The starting design was a nanobody (VHH) of 121 residues, modelled against the protein CrdC from Archangium gephyra.

Target sequence: MATGSRSITGMLLCRAGHQRVAFSAHEVATIESPGTFGGLAGSACQAFGAATGAERILVAASGEAVGVDALEIDSEPHTVLPAPTVLERVAGGSLRGFVQLRGGLWPLMSLVEFGRFLAPGAREAA

Starting nanobody: EVQLVESGGGTVQPGGSLRLSCEVSGTNFDRSLLGWDRQAPGKQRELVATIFPGGSTIYADSVKGRFAISRDKDKNTVYLEMNNLKPEDTAVYYCDVITFRGSDGGAVKSWGQGTQVTVSS

Predicted starting complex, target first:
């Protein structure tokens, strides 16, 4: 355990395919649909390898985007459990830890870092 | 210190409309997550609507299409326009704010004392 517990308030609880993932609402600038987002490179359909079901696109202020099938907001404080060090480099360093809720552990991911990790190469969106 | 002052509650007949207001002070309004919760007697508090700093909104399924959350950054005020009100919308409505400190999710949630909305014939 690190010195003291970390807490997060304001999360988007998401499902993509069979995966459950949480993001900090702090990083989310807009939430788009596939029709409004336009399918820019590095976006929704590549997020979890399941093109069917990307119903929402979370977009950071800096432009990174992750597509998910469903989402809901959680506005209560939750304790963030640290990830083991070996896992800190997975997904380009986007894993922030885990939160325990609804009977399970949800990986808490950085929207910005995960979106960068999922983008095809380093190209800017056109 | 964060302060939230709700107003606009009252009693209305089914099918009626109300507009709730909440003046927010003591925090960075433009970078905060703003919303409305409600609590009916004997029930758990539920999220009604949220507006993100970028303007995107999320609604509970039970109010989607009938309620609209908005904000006025110049007045530090968040609104909830409630249309086609139903008896099940009867509750105390709370304005809330989540203020983020820095980039790493240090956040504080605050809410007001609430305003009563009663929908009855």

Residues are numbered sequentially along each chain, not by an antibody scheme. All structures and effects here were computed, with each verdict coming from a prediction rather than an experiment.

The nanobody's CDR2 covered a largely hydrophobic patch. Phe52 lay against target Leu12, Val28 and Ile31, and Ile58 against target Ile31 and Leu71. Ser56 touched target Thr30 and Ile31 and hydrogen-bonded to the latter's backbone, while Thr50 and framework Leu47 met target Ile73.

In CDR3, Ile98 rested on target Thr9 and Ser75, and Phe100 on target Ala25 and His26. Lys109 made a hydrogen bond to target Ser75 and a salt bridge with target Glu76.

## Round 1: Phe52Leu and Ser103Asp

Predicted affinity following Phe52Leu and Ser103Asp turned out about the same. The smaller leucine kept target Ile31 but lost Leu12 and Val28, and binder position 103 only grazed target His26 with either side chain. The starting design remained the current lead.

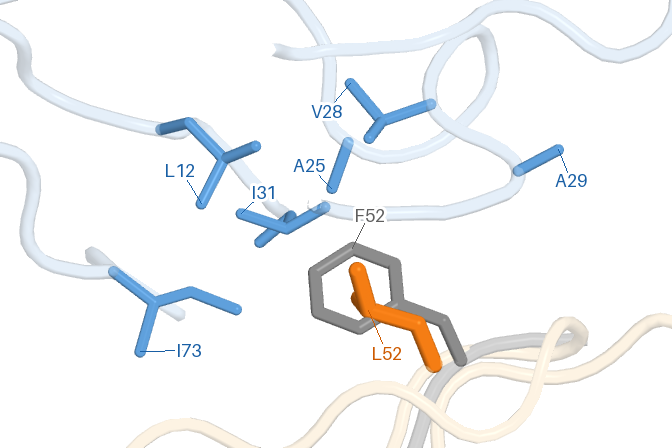
Phe52Leu, with the old side chain gray, the new one orange, and target residues including Leu12, Val28 and Ile31 blue. Each close-up shows one of several predicted models, with close polar atoms joined by dashes; only those that persist from model to model count as bonds in the text.

## Round 2: Phe52Leu

The Phe52Leu variant was assessed alone, and the computed verdict was inconsequential. Here leucine reached target Val28 and Ile31, which suggested that this patch needed a hydrophobic partner but not necessarily a ring. The mutation was not kept.

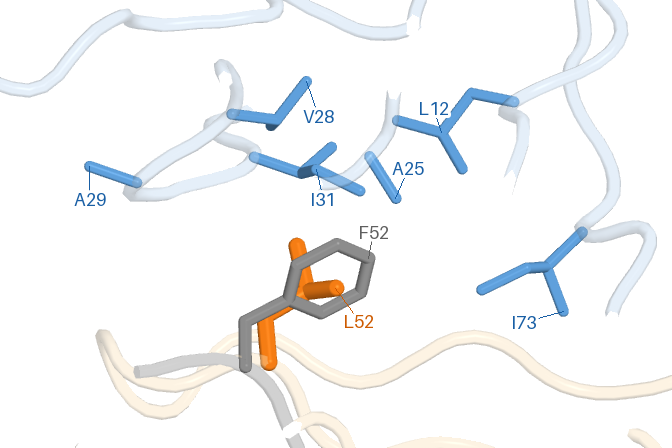
Phe52Leu among target Leu12, Val28, Ile31 and Ile73.

## Round 3: Thr50Tyr and Gly54Trp

The binder was modified through Thr50Tyr and Gly54Trp, and its predicted affinity fell sharply. Thr50 had rested on target Ile73, and Gly54 had skimmed target Ala29 and Thr30. The variant could not be placed reliably. Two large rings may have crowded the CDR2 face, though neither could be blamed individually.

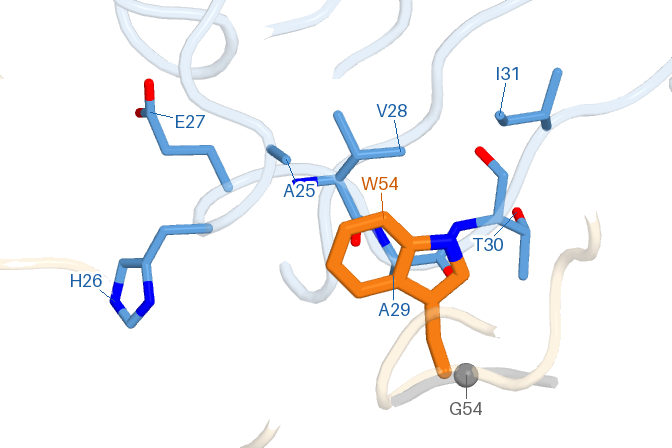
Gly54Trp, laid onto the earlier design's pose, beside target residues Ala25 through Ile31.

## Round 4: Asp104Lys

Modelled affinity following Asp104Lys came out lower. Asp104 had made only marginal contact with target Arg6, and the variant had no dependable pose. Placing a positive charge near that arginine may have replaced a weak attraction with repulsion.

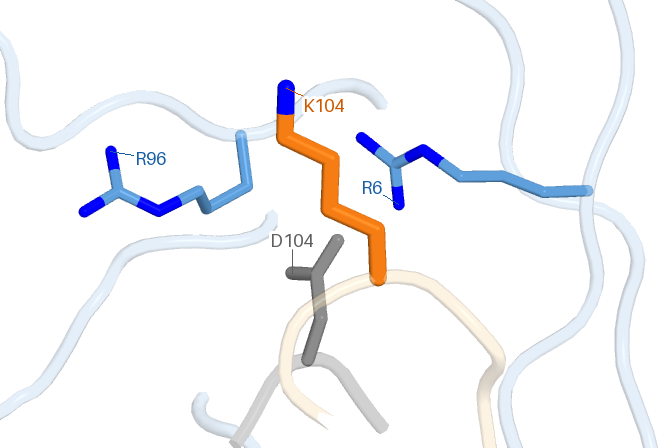
Asp104Lys with target Arg6 and Arg96.

## Round 5: Ile98Val and Gly102Asp

For Ile98Val with Gly102Asp, the predicted verdict was strongly detrimental. Ile98 had sat against target Thr9 and Ser75, and Gly102 had brushed target His26; the new contacts were uncertain. Valine might have filled the space less well, or aspartate might have hindered a loop shape that glycine allowed.

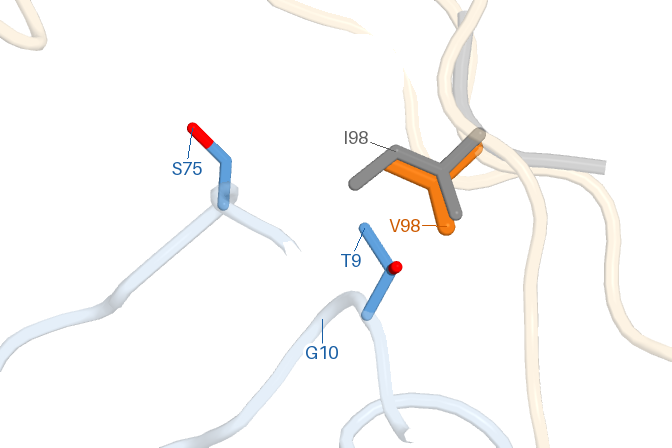
Ile98Val near target Thr9, Gly10 and Ser75.

## Round 6: Ile98Thr

With Ile98Thr as the only change, the binder's expected affinity fell. No trustworthy pose emerged, but threonine is shorter and more polar than isoleucine, so the surface at target Thr9 and Ser75 probably preferred the larger nonpolar group. The starting design was still the current lead.

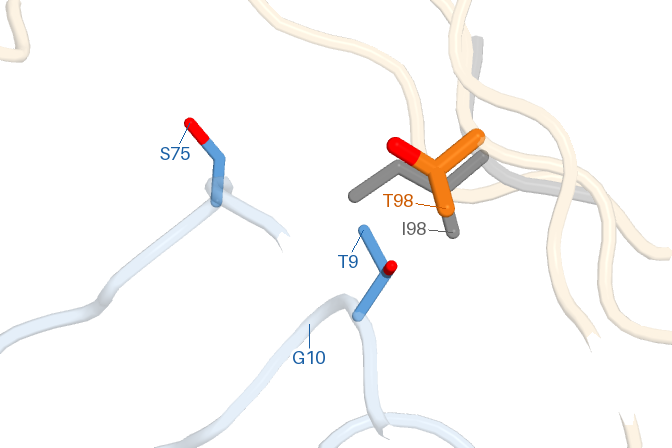
Ile98Thr near target Thr9, Gly10 and Ser75.

## Round 7: Gly54Arg and Arg101Tyr

Predicted affinity following Gly54Arg and Arg101Tyr turned out higher. Where glycine had hardly reached target Ala29 and Thr30, Arg54 lay against both and extended to target Ala61. Arginine's long, flexible stem can pack over such small residues without needing a charged partner.

Binder position 101 had no consistent target contact before or after. The contacts therefore pointed to Arg54, although its effect was never isolated. Both mutations entered the current lead.

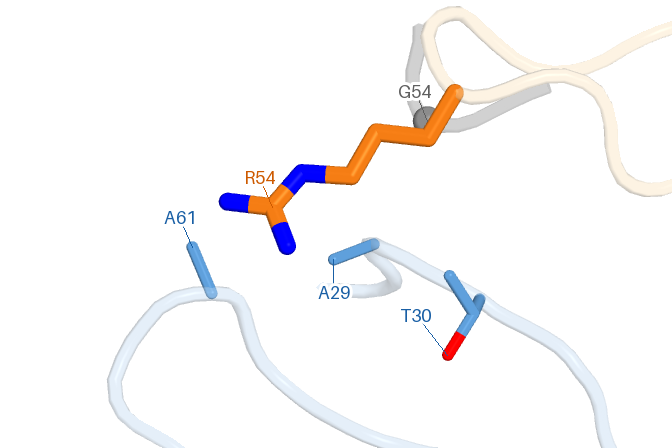
Gly54Arg with target Ala29, Thr30 and Ala61.

## Round 8: Val108Thr

The Val108Thr variant was evaluated, and the predicted effect was negligible. Neither valine nor the similarly shaped threonine held a steady contact with the target, which probably explained the indifference. The current lead kept valine.

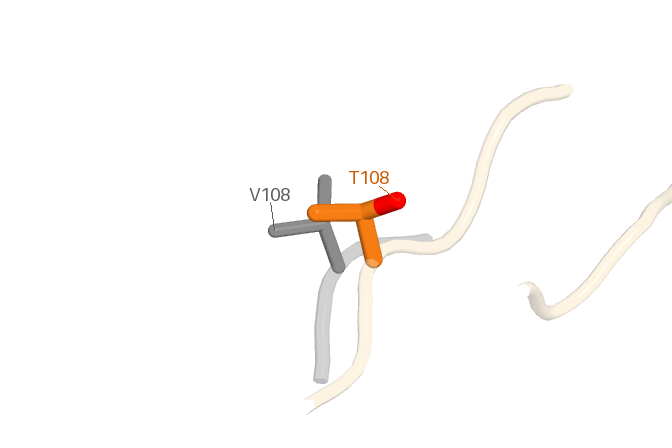
Val108Thr, with no target residue close enough to draw.

## Round 9: Ser56Met and Gly102His

Ser56Met and Gly102His were introduced together, and modelled affinity dropped steeply. The variant's position on the target was unresolved. Methionine lacks the hydroxyl with which serine could bond to the backbone of target Ile31, while histidine added bulk where Gly102 had just reached target His26. Either change could have caused the loss.

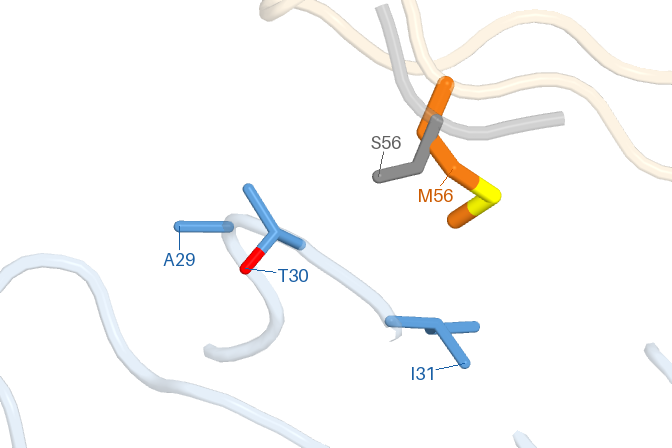
Ser56Met beside target Ala29, Thr30 and Ile31.

## Round 10: Leu33Pro and Ser56Met

Computed affinity following Leu33Pro and Ser56Met was far lower, again without a reliable pose. Leu33, in CDR1, had only light contact with target Ala25 and Ile73, but proline could have distorted the binder's own backbone. Ser56Met had now appeared in two large losses, making it a suspect, though it was never tested alone.

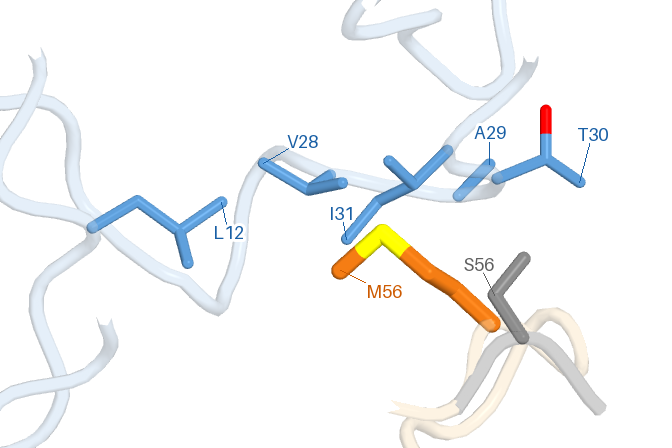
Ser56Met, laid onto the earlier design's pose, near target Ala29, Thr30 and Ile31.

## Round 11: Ala107Gly

The Ala107Gly variant was assessed, and the predicted verdict was beneficial. Alanine had scarcely met target Thr9, whereas glycine hydrogen-bonded to it through the binder's backbone. Removing the methyl group plausibly let the loop turn into a better position. The mutation joined the current lead.

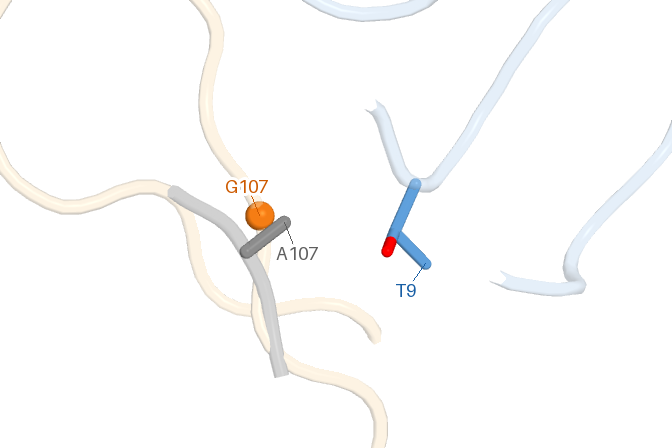
Ala107Gly beside target Thr9.

## Round 12: Gly105Leu and Gly107Thr

The binder was altered through Gly105Leu and Gly107Thr, and its predicted affinity fell a long way. Leu105 leaned on target Arg6, replacing glycine's faint contacts with target Ile8, Thr9, Ser24 and His26. Thr107 hydrogen-bonded to target Thr9, including its backbone, in place of the bond from Gly107. These reasonable-looking contacts did not explain the loss; the loop may have needed the freedom of one or both glycines.

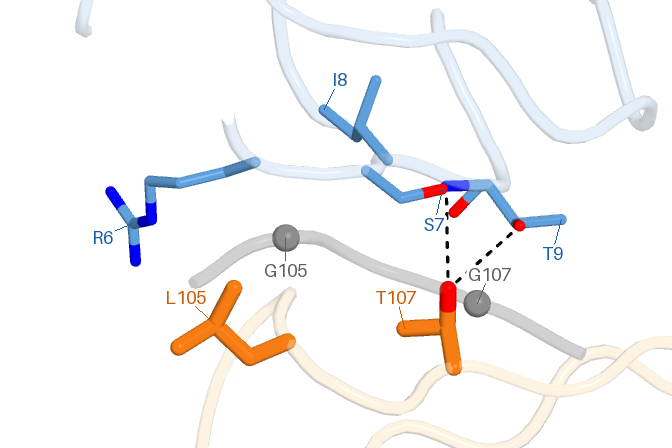
Gly105Leu and Gly107Thr, with the old binder laid onto the new pose, beside target Arg6, Ser7, Ile8 and Thr9.

## Round 13: Leu33Ile and Phe52Pro

Expected affinity following Leu33Ile and Phe52Pro turned out much lower. In the current lead, Phe52 had nestled among target Leu12, Val28, Ile31 and Ile73, while Leu33 was peripheral. The variant could not be positioned with confidence. Since leucine had been tolerated at binder position 52, proline's short reach or rigid backbone was a likelier cause than lost aromaticity, but Leu33Ile could also have contributed.

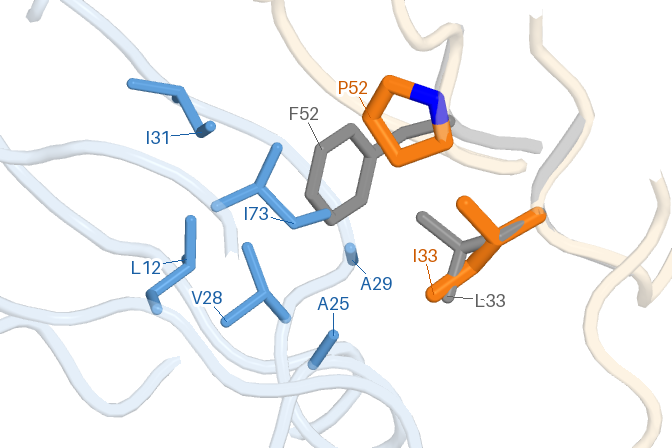
Phe52Pro and Leu33Ile, laid onto the earlier design's pose, with target Leu12, Ala25, Val28, Ile31 and Ile73.

## Round 14: Phe100Met and Lys109Arg

For Phe100Met with Lys109Arg, the computed verdict was severely detrimental, and no dependable pose resulted. Methionine removed the ring that had rested on target His26. Arginine kept the positive charge, but its broader tip may not have reproduced lysine's bonds to target Ser75 and Glu76. The two effects could not be separated.

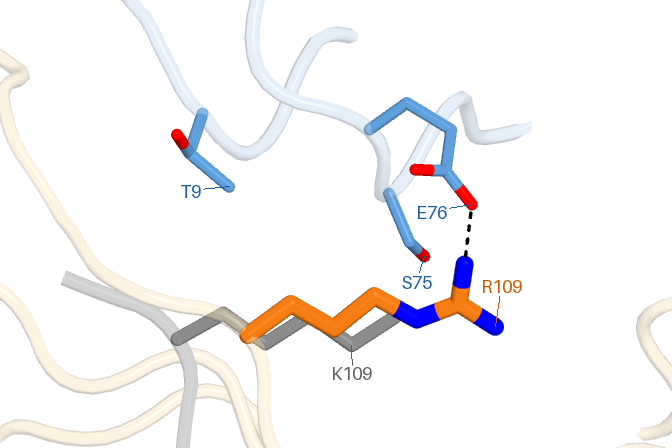
Lys109Arg with target Thr9, Ser75 and Glu76.

## Round 15: Phe100Trp and Val108Thr

The binder received Phe100Trp and Val108Thr, and its predicted affinity rose. In the current lead, Phe100 had packed only against target His26. Trp100 covered target Ala25 as well and hydrogen-bonded to the backbone of target Thr9, something its ring NH allows and phenylalanine's ring does not.

Thr108 gained just a glancing contact with target Thr9. Because Val108Thr alone had been neutral in an earlier lead, tryptophan was the likelier source of the gain. Both mutations were kept.

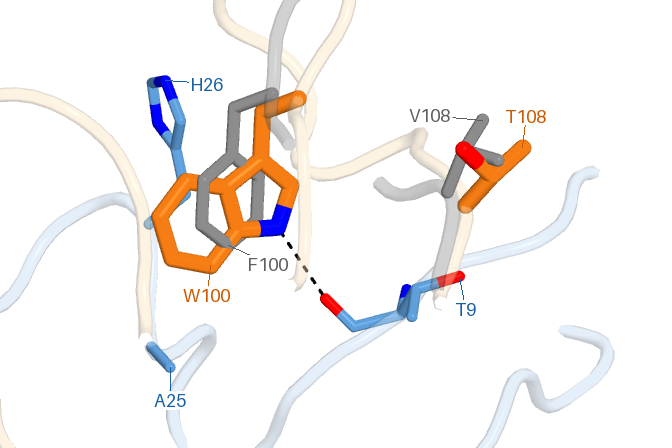
Phe100Trp and Val108Thr with target Thr9, Ala25 and His26.

## The resulting design

Best design overall: EVQLVESGGGTVQPGGSLRLSCEVSGTNFDRSLLGWDRQAPGKQRELVATIFPRGSTIYADSVKGRFAISRDKDKNTVYLEMNNLKPEDTAVYYCDVITWYGSDGGGTKSWGQGTQVTVSS

It carried Gly54Arg, Phe100Trp, Arg101Tyr, Ala107Gly and Val108Thr. It was predicted to bind far better than the starting design, although confidence in its modelled interface was only moderate.

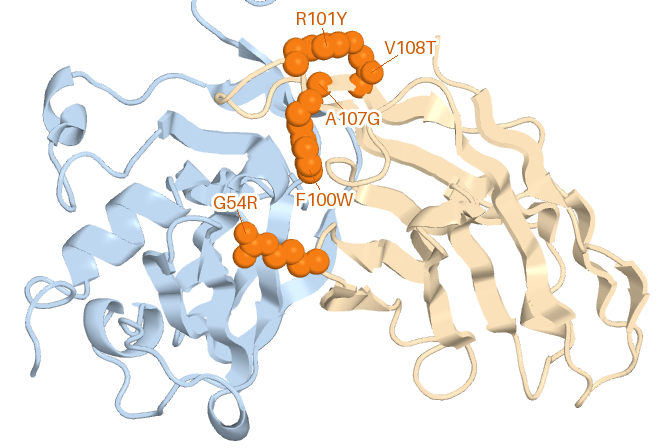
The whole final complex, with the target pale blue, the binder pale orange, and side chains that differ from the start as orange spheres.

## What the predictions favored

On the CDR2 side, the predictions favored hydrophobic cover for target Leu12, Val28, Ile31, Leu71 and Ile73. Binder Leu47, Thr50, Phe52 and Ile58 supplied it, with leucine an acceptable substitute at 52. Alongside them sat a small hydrogen-bonding serine at 56 and a long, flexible arginine at 54.

In CDR3, they favored isoleucine over threonine at 98 and, most likely, tryptophan at 100, with Lys109 retained opposite target Ser75 and Glu76. The loop's backbone also carried the interface: binder Gly102 bonded to target His26, Asp104 to target Arg6, and Gly105 and Gly107 to target Thr9.

The clearest changes to avoid were Ile98Thr and Asp104Lys, each unfavorable alone. Paired mutations gave less specific warnings against replacing those glycines, placing proline at 33 or 52, adding large rings at both 50 and 54, putting methionine at 56, or combining methionine at 100 with arginine at 109.